# A nanobody against a stress-response A/B barrel protein

The target is a stress-response A/B barrel domain-containing protein from Pseudonocardia.

Target sequence: MLSHTVLFRLRRPFDDEQRAEFVAALRTFAAEAPLTAGPMTVTVNLGVRDPANARFADAALSATFTDAETFTSYLKHPRHQVLATEVLEPACASWLSLQAEVS

Starting nanobody, numbered sequentially along its chain: QVQLQESGGGLVQAGGSLRLSCAASGTSFFILGAGWYRQAPGKERELVASIRLFFGPEYADSVKGRFTISRDNAKNTVYLQMNSLKPEDTAVYYCAVKGLFRTPTDGGFDYWGQGTQVTVSS

A model of the two together, with the target as the first chain:
């Protein structure tokens, strides 16, 4: 099993409406994300620590995949490409992505 | 499959107002962008107003200040508020949307309505 986690940092300035639109688009995508081995989870920074600090992400996306080949197919999937070009690229200043073996 | 249905067109006197609606139905999706286009007899289809995720609306110069585009993703609906209408606004108005689909089926991302007639009399 492959674990996929992405931490997103949004562009500044993004107002509350733009941030809400980003989260809603992520959650719509995650609800029926292609090729995952279970549910895809979207989480949002609670703002407990100083949100201006560049070390803190604004949101995260987590999922598992059967293997690296399936994950590669997910990255190339048309629905992922639309998310990347229409949501992630316009909204994100940066991101960190991790693929790890689970078991 | 997404289907778009425009409504709110009709006959109105110059200086009047109309509100066009474009309701999307079918499989669940999220509107990433939308536009209103119009085509008068003998002319090419032109973009009147557009809106997309994260960015404010854009308008054709001929309608700026008179028309307002908006969207409501909870209702999967796009609107065009048209104020201070002029006879030269007479056209068939078409809604177009680009969406993020929740189903595994990969449909096209640009869908068009059938059009609604707007007629502005002197």
């Amino acid at each position: 099993m492959l674990s996929h986690t992405v931490l997103f940092r949004l562009r500044r300035p993004f107002d509350d409406e733009q941030r809400a639109e980003f989260v809603a688009a992520l959650r719509t995508f995650a609800a029926e994300a292609p090729l995952t081995a279970g549910p895809m989870t979207v989480t949002v920074n609670l703002g407990v620590r100083d949100p201006a600090n560049a070390r803190f992400a604004d949101a995260a996306l987590s999922a598992t995949f059967t293997d690296a080949e399936t994950f590669t197919s997910y990255l190339k999937h048309p629905r992922h490409q639309v998310l990347a070009t229409e949501v992630l690229e316009p909204a994100c200043a940066s991101w960190l992505s991790l693929q790890a073996e689970v078991s | 499959q997404v289907q778009l249905q425009e409504s709110g067109g009709g006959l109105v006197q110059a200086g009047g107002s109309l509100r066009l609606s474009c309701a999307a139905s079918g499989t669940s999706f999220f509107i990433l962008g939308a536009g209103w286009y119009r085509q008068a007899p003998g002319k090419e289809r032109e973009l009147v107003a557009s809106i997309r995720l994260f960015f404010g609306p854009e308008y054709a110069d001929s309608v700026k200040g008179r028309f307002t585009i908006s969207r409501d993703n909870a209702k999967n609906t796009v609107y065009l508020q048209m104020n201070s209408l002029k006879p030269e606004d007479t056209a068939v108005y078409y809604c177009a949307v680009k969406g993020l689909f929740r189903t595994p089926t990969d449909g096209g991302f640009d869908y068009w309505g059938q059009g609604t007639q707007v007629t502005v009399s002197s």

Every structure and every effect on binding described here is a computed prediction, not a measurement.

## CDR3 and the target's helices

Introduced into the starting binder, arginine in place of Leu100 is a predicted setback for binding. This CDR3 leucine packs against the target's Phe29 and Leu83, whereas arginine only grazes Val82. The binder's Phe101 moves onto Val82, Leu83 and Val87, but its Leu32 contact and Lys98 salt bridge with the target's Glu86 disappear. A charged group probably suits this hydrophobic patch poorly.

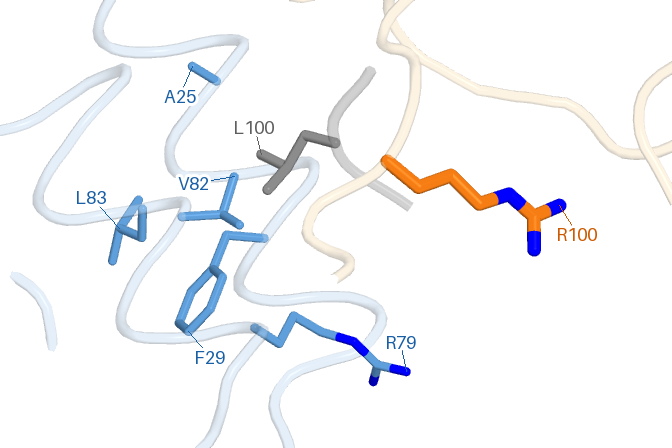
Arginine (orange) in place of Leu100 (gray), with target residues in blue, including Phe29, Val82 and Leu83. Dashes in these pictures mark polar contacts in a single prediction; the text goes by what most predictions agree on, which may be fewer bonds.

Summary for tyrosine in place of Leu100: a predicted improvement. Tyrosine keeps the target's Phe29 and Leu83, adds Thr28, Arg79 and Val82, and hydrogen-bonds to the backbone of Ala25, while its own backbone bonds to Arg79. A broad ring with a polar tip apparently fills the site better, even though the binder's Lys98 loses its salt bridge to Glu86. This mutant becomes the running best.

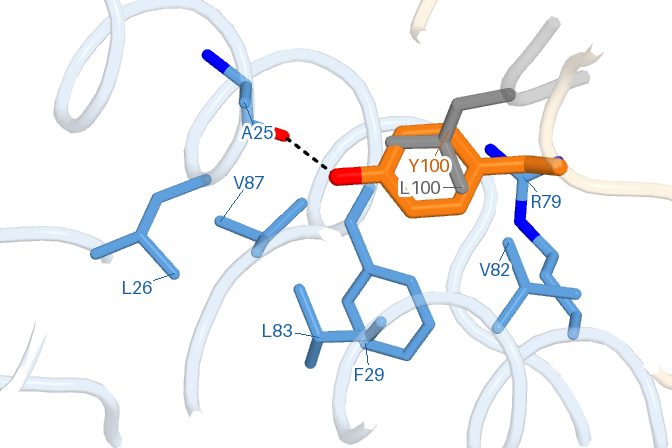
Tyrosine in place of Leu100, among the target's Ala25, Phe29, Arg79, Val82 and Leu83.

With valine in place of Thr105, the complex is predicted to be about as tightly bound as the running best. Neither side chain at this CDR3 position makes lasting contact with the target, so exchanging a hydroxyl for a methyl probably matters little. Threonine stays.

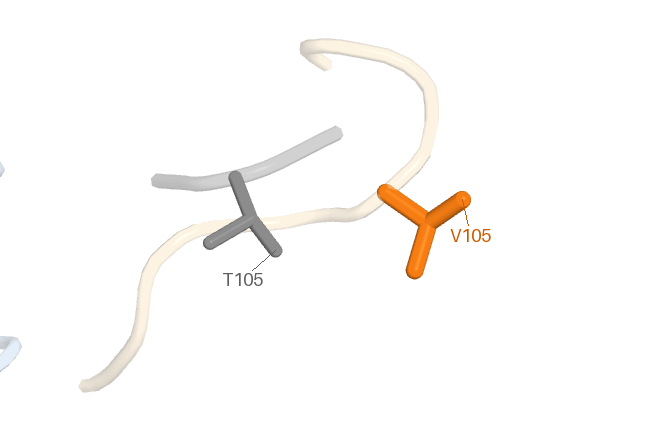
Valine in place of Thr105, with the old binder overlaid on the new pose and no target residue near enough to draw.

## CDR2 and CDR3, from Glu21 to Pro90 of the target

Introduced together, leucine in place of Phe55 and asparagine in place of Phe101 are a predicted improvement for binding. In CDR2, leucine rests on the target's Pro90 as phenylalanine did. In CDR3, asparagine brushes the target's Arg79, where phenylalanine had no stable contact. Backbone hydrogen bonds are lost from the binder's Phe54 to Gln18 and Glu21, and from its Tyr100 to Arg79. The contacts do not explain the gain, and neither replacement can be credited alone. Both enter the running best.

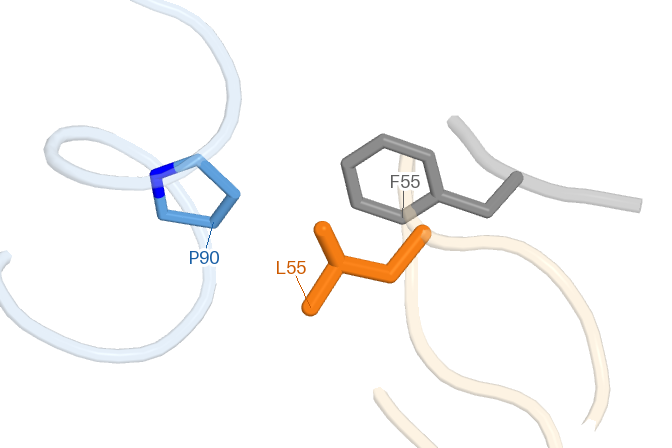
Leucine in place of Phe55, beside the target's Pro90.

Summary for lysine in place of Leu53: a predicted setback. This CDR2 leucine packs against the target's Glu21, and lysine hardly reaches it despite their opposite charges. The binder gains an Asn73 hydrogen bond to Glu21, a Lys98 salt bridge to Glu86 and a Phe54 contact with Ala25, but Phe54 leaves the target's Phe14 and Tyr100 leaves Val87. Close nonpolar packing seems more useful here than charge, and leucine is retained.

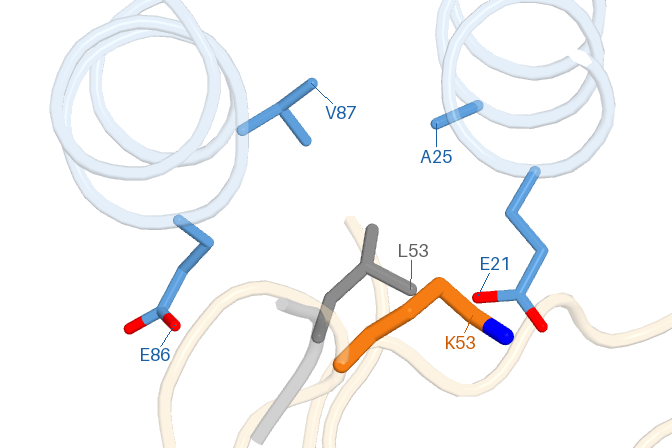
Lysine in place of Leu53, near the target's Glu21, Ala25, Glu86 and Val87.

With proline in place of Lys98, the modelled complex seems far more loosely bound. The CDR3 lysine lies against the target's Val82 and Glu86, and proline holds neither. CDR1 shifts too: the binder's Phe30 leaves Ala24, Ala25 and Thr28, while Ile31 takes over the alanines and Leu53 meets Val87. Proline restricts the backbone and lacks an amide hydrogen, so it may distort the loops as well as remove contacts. The mutant is discarded.

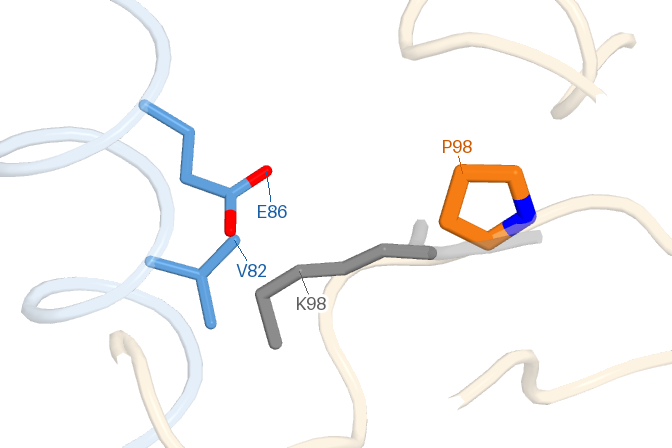
Proline in place of Lys98, with the target's Val82 and Glu86.

Introduced into the running best, arginine in place of Leu55 is expected to improve binding. It packs on the target's Pro90 just as leucine does, so the contacts leave the gain unexplained. One possibility is that its carbon chain covers the proline while its charged end stays comfortably in water. Arg55 is carried forward.

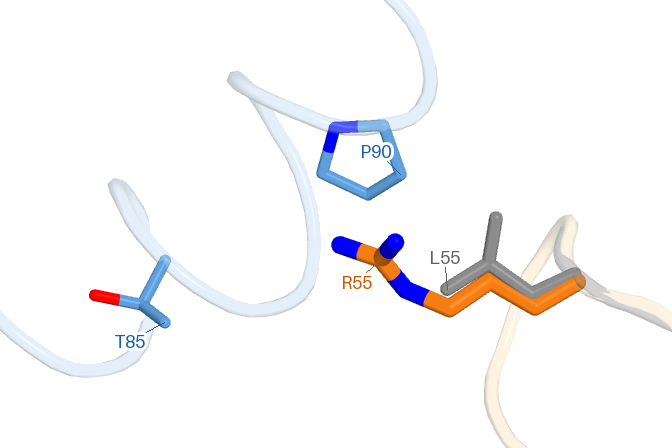
Arginine in place of Leu55, near the target's Thr85 and Pro90.

## CDR3 and CDR1 around the target's Thr28

Summary for valine in place of Thr105, now alongside Arg55: a neutral change in the prediction. Once again neither residue settles against the target, and the running best is unchanged.

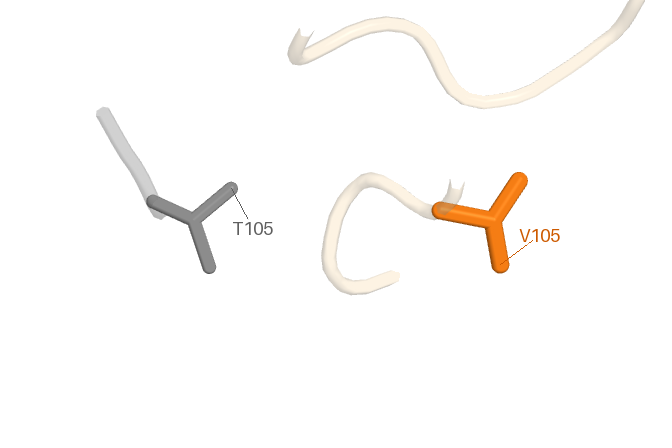
Valine in place of Thr105, with the previous binder superimposed on the new pose and no target residue within drawing range.

With leucine in place of Tyr100 and valine in place of Thr105, the predicted complex is much more loosely bound. Leucine touches the target's Thr28, Phe29 and Leu83 and makes a backbone hydrogen bond to Arg79. It gives up the bond to Ala25 and the packing on Arg79, Val82 and Val87, and the binder's Ser28 no longer packs on the target's Glu32. Val105 stays clear of the target and was neutral alone, so losing tyrosine is the likely cause. Neither replacement is kept.

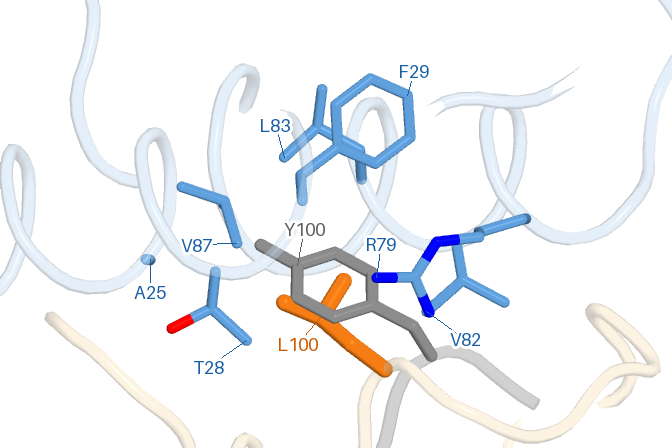
Leucine in place of Tyr100, among the target's Ala25, Thr28, Phe29, Arg79, Leu83 and Val87.

Introduced as a pair, glycine in place of Ser28 and valine in place of Thr105 are computed to be neutral for binding. The CDR1 serine packs against and hydrogen-bonds to Glu32, in a target loop, whereas glycine merely skims the target's Thr28. Val105 remains out of contact, and the binder's Asn73 gains a hydrogen bond to Glu21. The serine's bond may be worth little, or the new one may offset its loss. The running best stands.

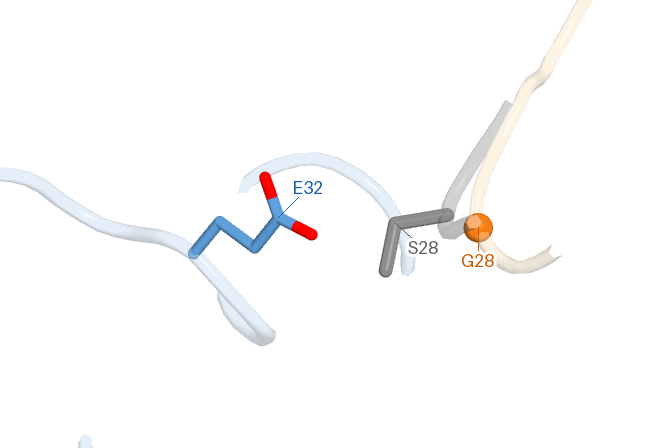
Glycine in place of Ser28, with the target's Glu32.

## CDR2 and the target's glutamates

Summary for tyrosine in place of Arg52 with asparagine in place of Leu53: a large predicted setback. In the running best, Arg52 forms a salt bridge with the target's Glu86 and Leu53 packs on Glu21. The mutant cannot be placed on the target with confidence, so its contacts are unknown. Losing the charge pair, the nonpolar packing or both could be responsible, and the mutant is set aside.

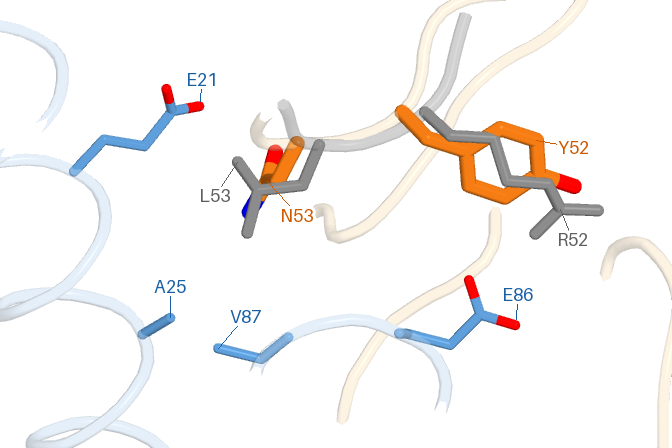
Tyrosine in place of Arg52 and asparagine in place of Leu53, with the target's Glu21, Ala25, Glu86 and Val87.

## CDR3 and CDR1, from Ala24 to Val82 of the target

With glycine in place of Thr103, the modelled complex seems more tightly bound. The CDR3 threonine only grazes the target's Pro78, and glycine lightly touches Pro78 and Val82. Meanwhile the binder's Ser28 stops packing on Glu32, and its Lys98 on Glu86. These contacts do not account for the gain, although glycine's backbone freedom may let the loop settle more easily. This mutant is the new running best.

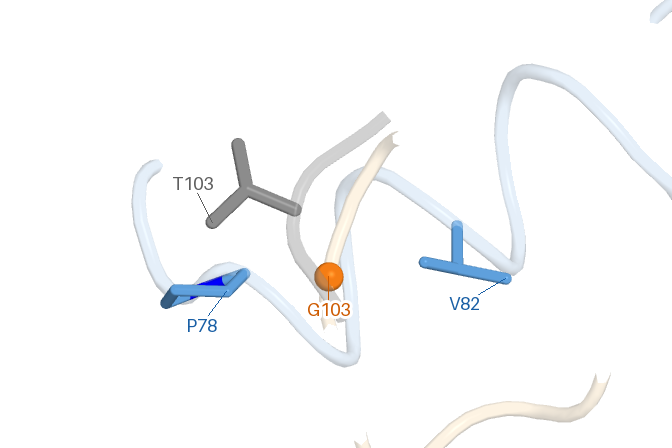
Glycine in place of Thr103, near the target's Pro78 and Val82.

Introduced into this binder, asparagine in place of Phe30 is a predicted setback for binding. The CDR1 ring lies across Ala24, Ala25 and Thr28 on a target helix. Asparagine retains only Thr28, and the binder's Tyr100 slips off Val87. Alanines expose a low, nonpolar surface that a flat ring probably covers better than a small amide. Phenylalanine stays.

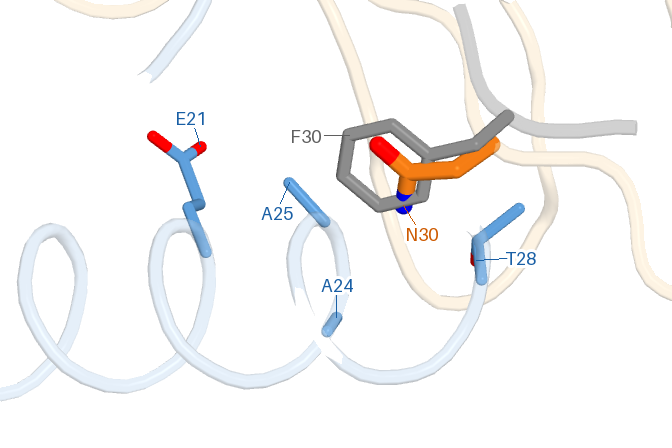
Asparagine in place of Phe30, facing the target's Ala24, Ala25 and Thr28.

Summary for leucine in place of Tyr100, this time alone: a large predicted setback. Leucine contacts the target's Thr28, Phe29, Val82 and Leu83, with a backbone hydrogen bond to Arg79. It lacks tyrosine's bond to the Ala25 backbone and its packing on Arg79 and Val87. This isolates position 100 and suggests that hydrophobicity alone falls short of the ring's reach and hydroxyl. Tyrosine is retained.

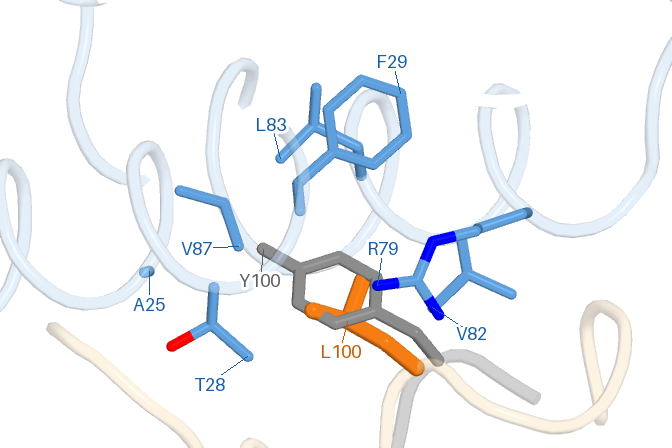
Leucine in place of Tyr100, with the target's Ala25, Phe29, Arg79, Val82, Leu83 and Val87.

With glycine in place of Ser28 on its own, the complex is expected to be just as tightly bound. Here the serine only brushes the target's Thr28 and Glu32, and glycine still brushes Thr28. There is apparently little to lose at this edge, and the running best keeps serine.

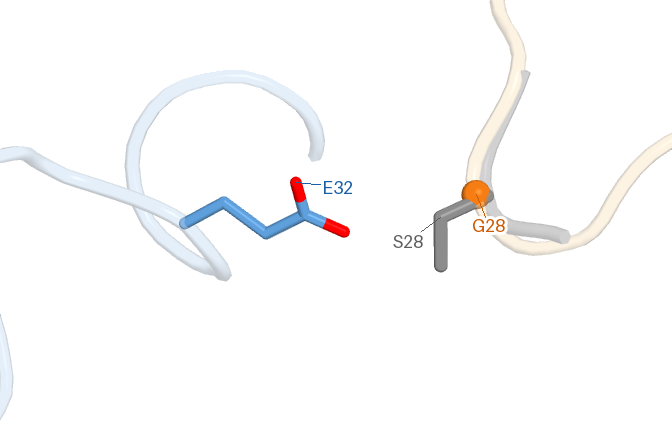
Glycine in place of Ser28, beside the target's Glu32.

## The surface by the target's Glu21, Pro78 and Glu86

Introduced into the running best, valine in place of Leu53 is a neutral change for predicted binding. Valine preserves the packing on the target's Glu21. The binder's Phe54 trades Gln18 for Val87, which Tyr100 releases. Set beside the lysine result, this suggests that the position accepts a shorter side chain that remains nonpolar. Leucine stays.

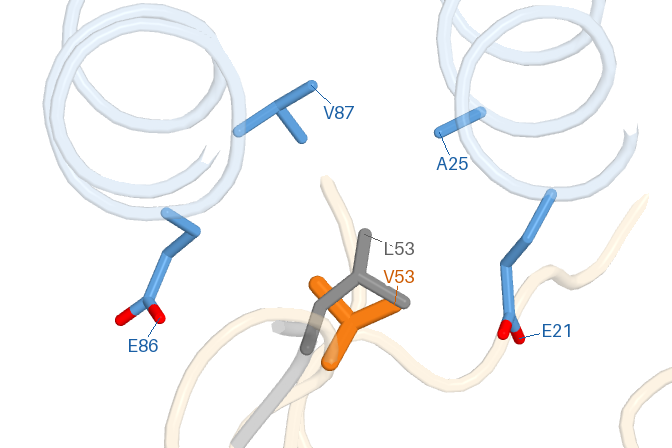
Valine in place of Leu53, with the target's Glu21, Ala25, Glu86 and Val87.

Summary for leucine in place of Pro104: a predicted setback. This CDR3 proline packs on the target's Pro78 and Gln81, while leucine makes only glancing contact with Val82. The binder also loses the Tyr100 contact with Val87 and a hydrogen bond from Asn101 to Arg79. Proline's rigid ring probably both fits the helix surface and holds its neighbours in position, and it is retained.

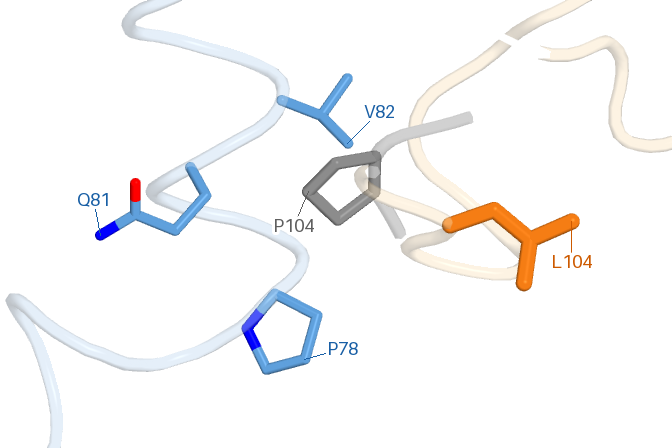
Leucine in place of Pro104, near the target's Pro78, Gln81 and Val82.

With isoleucine in place of Leu32 and threonine in place of Pro104, the modelled complex seems more loosely bound. In CDR1, isoleucine packs on the target's Glu86 as leucine does. Threonine gives up Pro78 and Gln81 and scarcely touches Val82, although the binder's Thr105 now meets Gln81 and its Lys98 regains Glu86. The resemblance to the previous mutant points to the missing proline, but the isoleucine's share cannot be separated. Neither is kept.

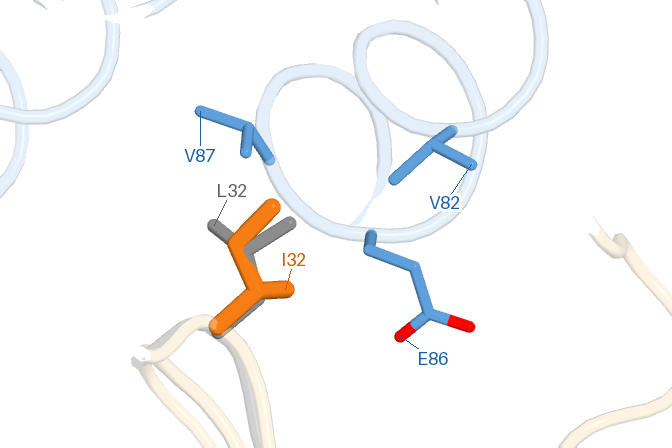
Isoleucine in place of Leu32, near the target's Val82, Glu86 and Val87.

## The whole interface

The best design overall carries Arg55, Tyr100, Asn101 and Gly103. It is predicted to bind far better than the starting nanobody, and its interface is modelled with confidence.

Final sequence: QVQLQESGGGLVQAGGSLRLSCAASGTSFFILGAGWYRQAPGKERELVASIRLFRGPEYADSVKGRFTISRDNAKNTVYLQMNSLKPEDTAVYYCAVKGYNRGPTDGGFDYWGQGTQVTVSS

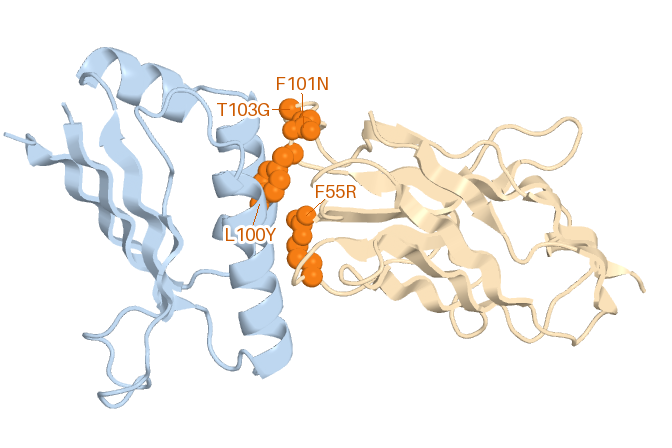
The final complex, with the target pale blue, the binder pale orange and the side chains that differ from the start as orange spheres.

The predictions favor a binder that covers the target's nonpolar helix surfaces with aromatic rings. The clearest preference is tyrosine at binder position 100, spanning Thr28, Phe29, Arg79, Val82, Leu83 and Val87 and bonding to the Ala25 backbone. Phe30 covers the target's Ala24, Ala25 and Thr28. Phe54, never replaced, sits among Phe14, Gln18, Glu21, Phe22, Pro90 and Ala91.

Around these rings, the favored design pairs its Arg52 with the target's Glu86 and its framework Arg71 with Glu21, though neither salt bridge is tested alone. The predictions prefer leucine or valine at binder position 53 and arginine at 55. In CDR3 they favor Lys98 against the target's Val82, a flexible Gly103, and Pro104 against Pro78 and Gln81, with Asn101 bonding to Arg79. Binder positions 28 and 105 tolerate the small changes tried.

The predictions disfavor arginine or leucine at binder position 100, asparagine at 30, lysine at 53, proline at 98, loss of Pro104, and the combination of Tyr52 with Asn53.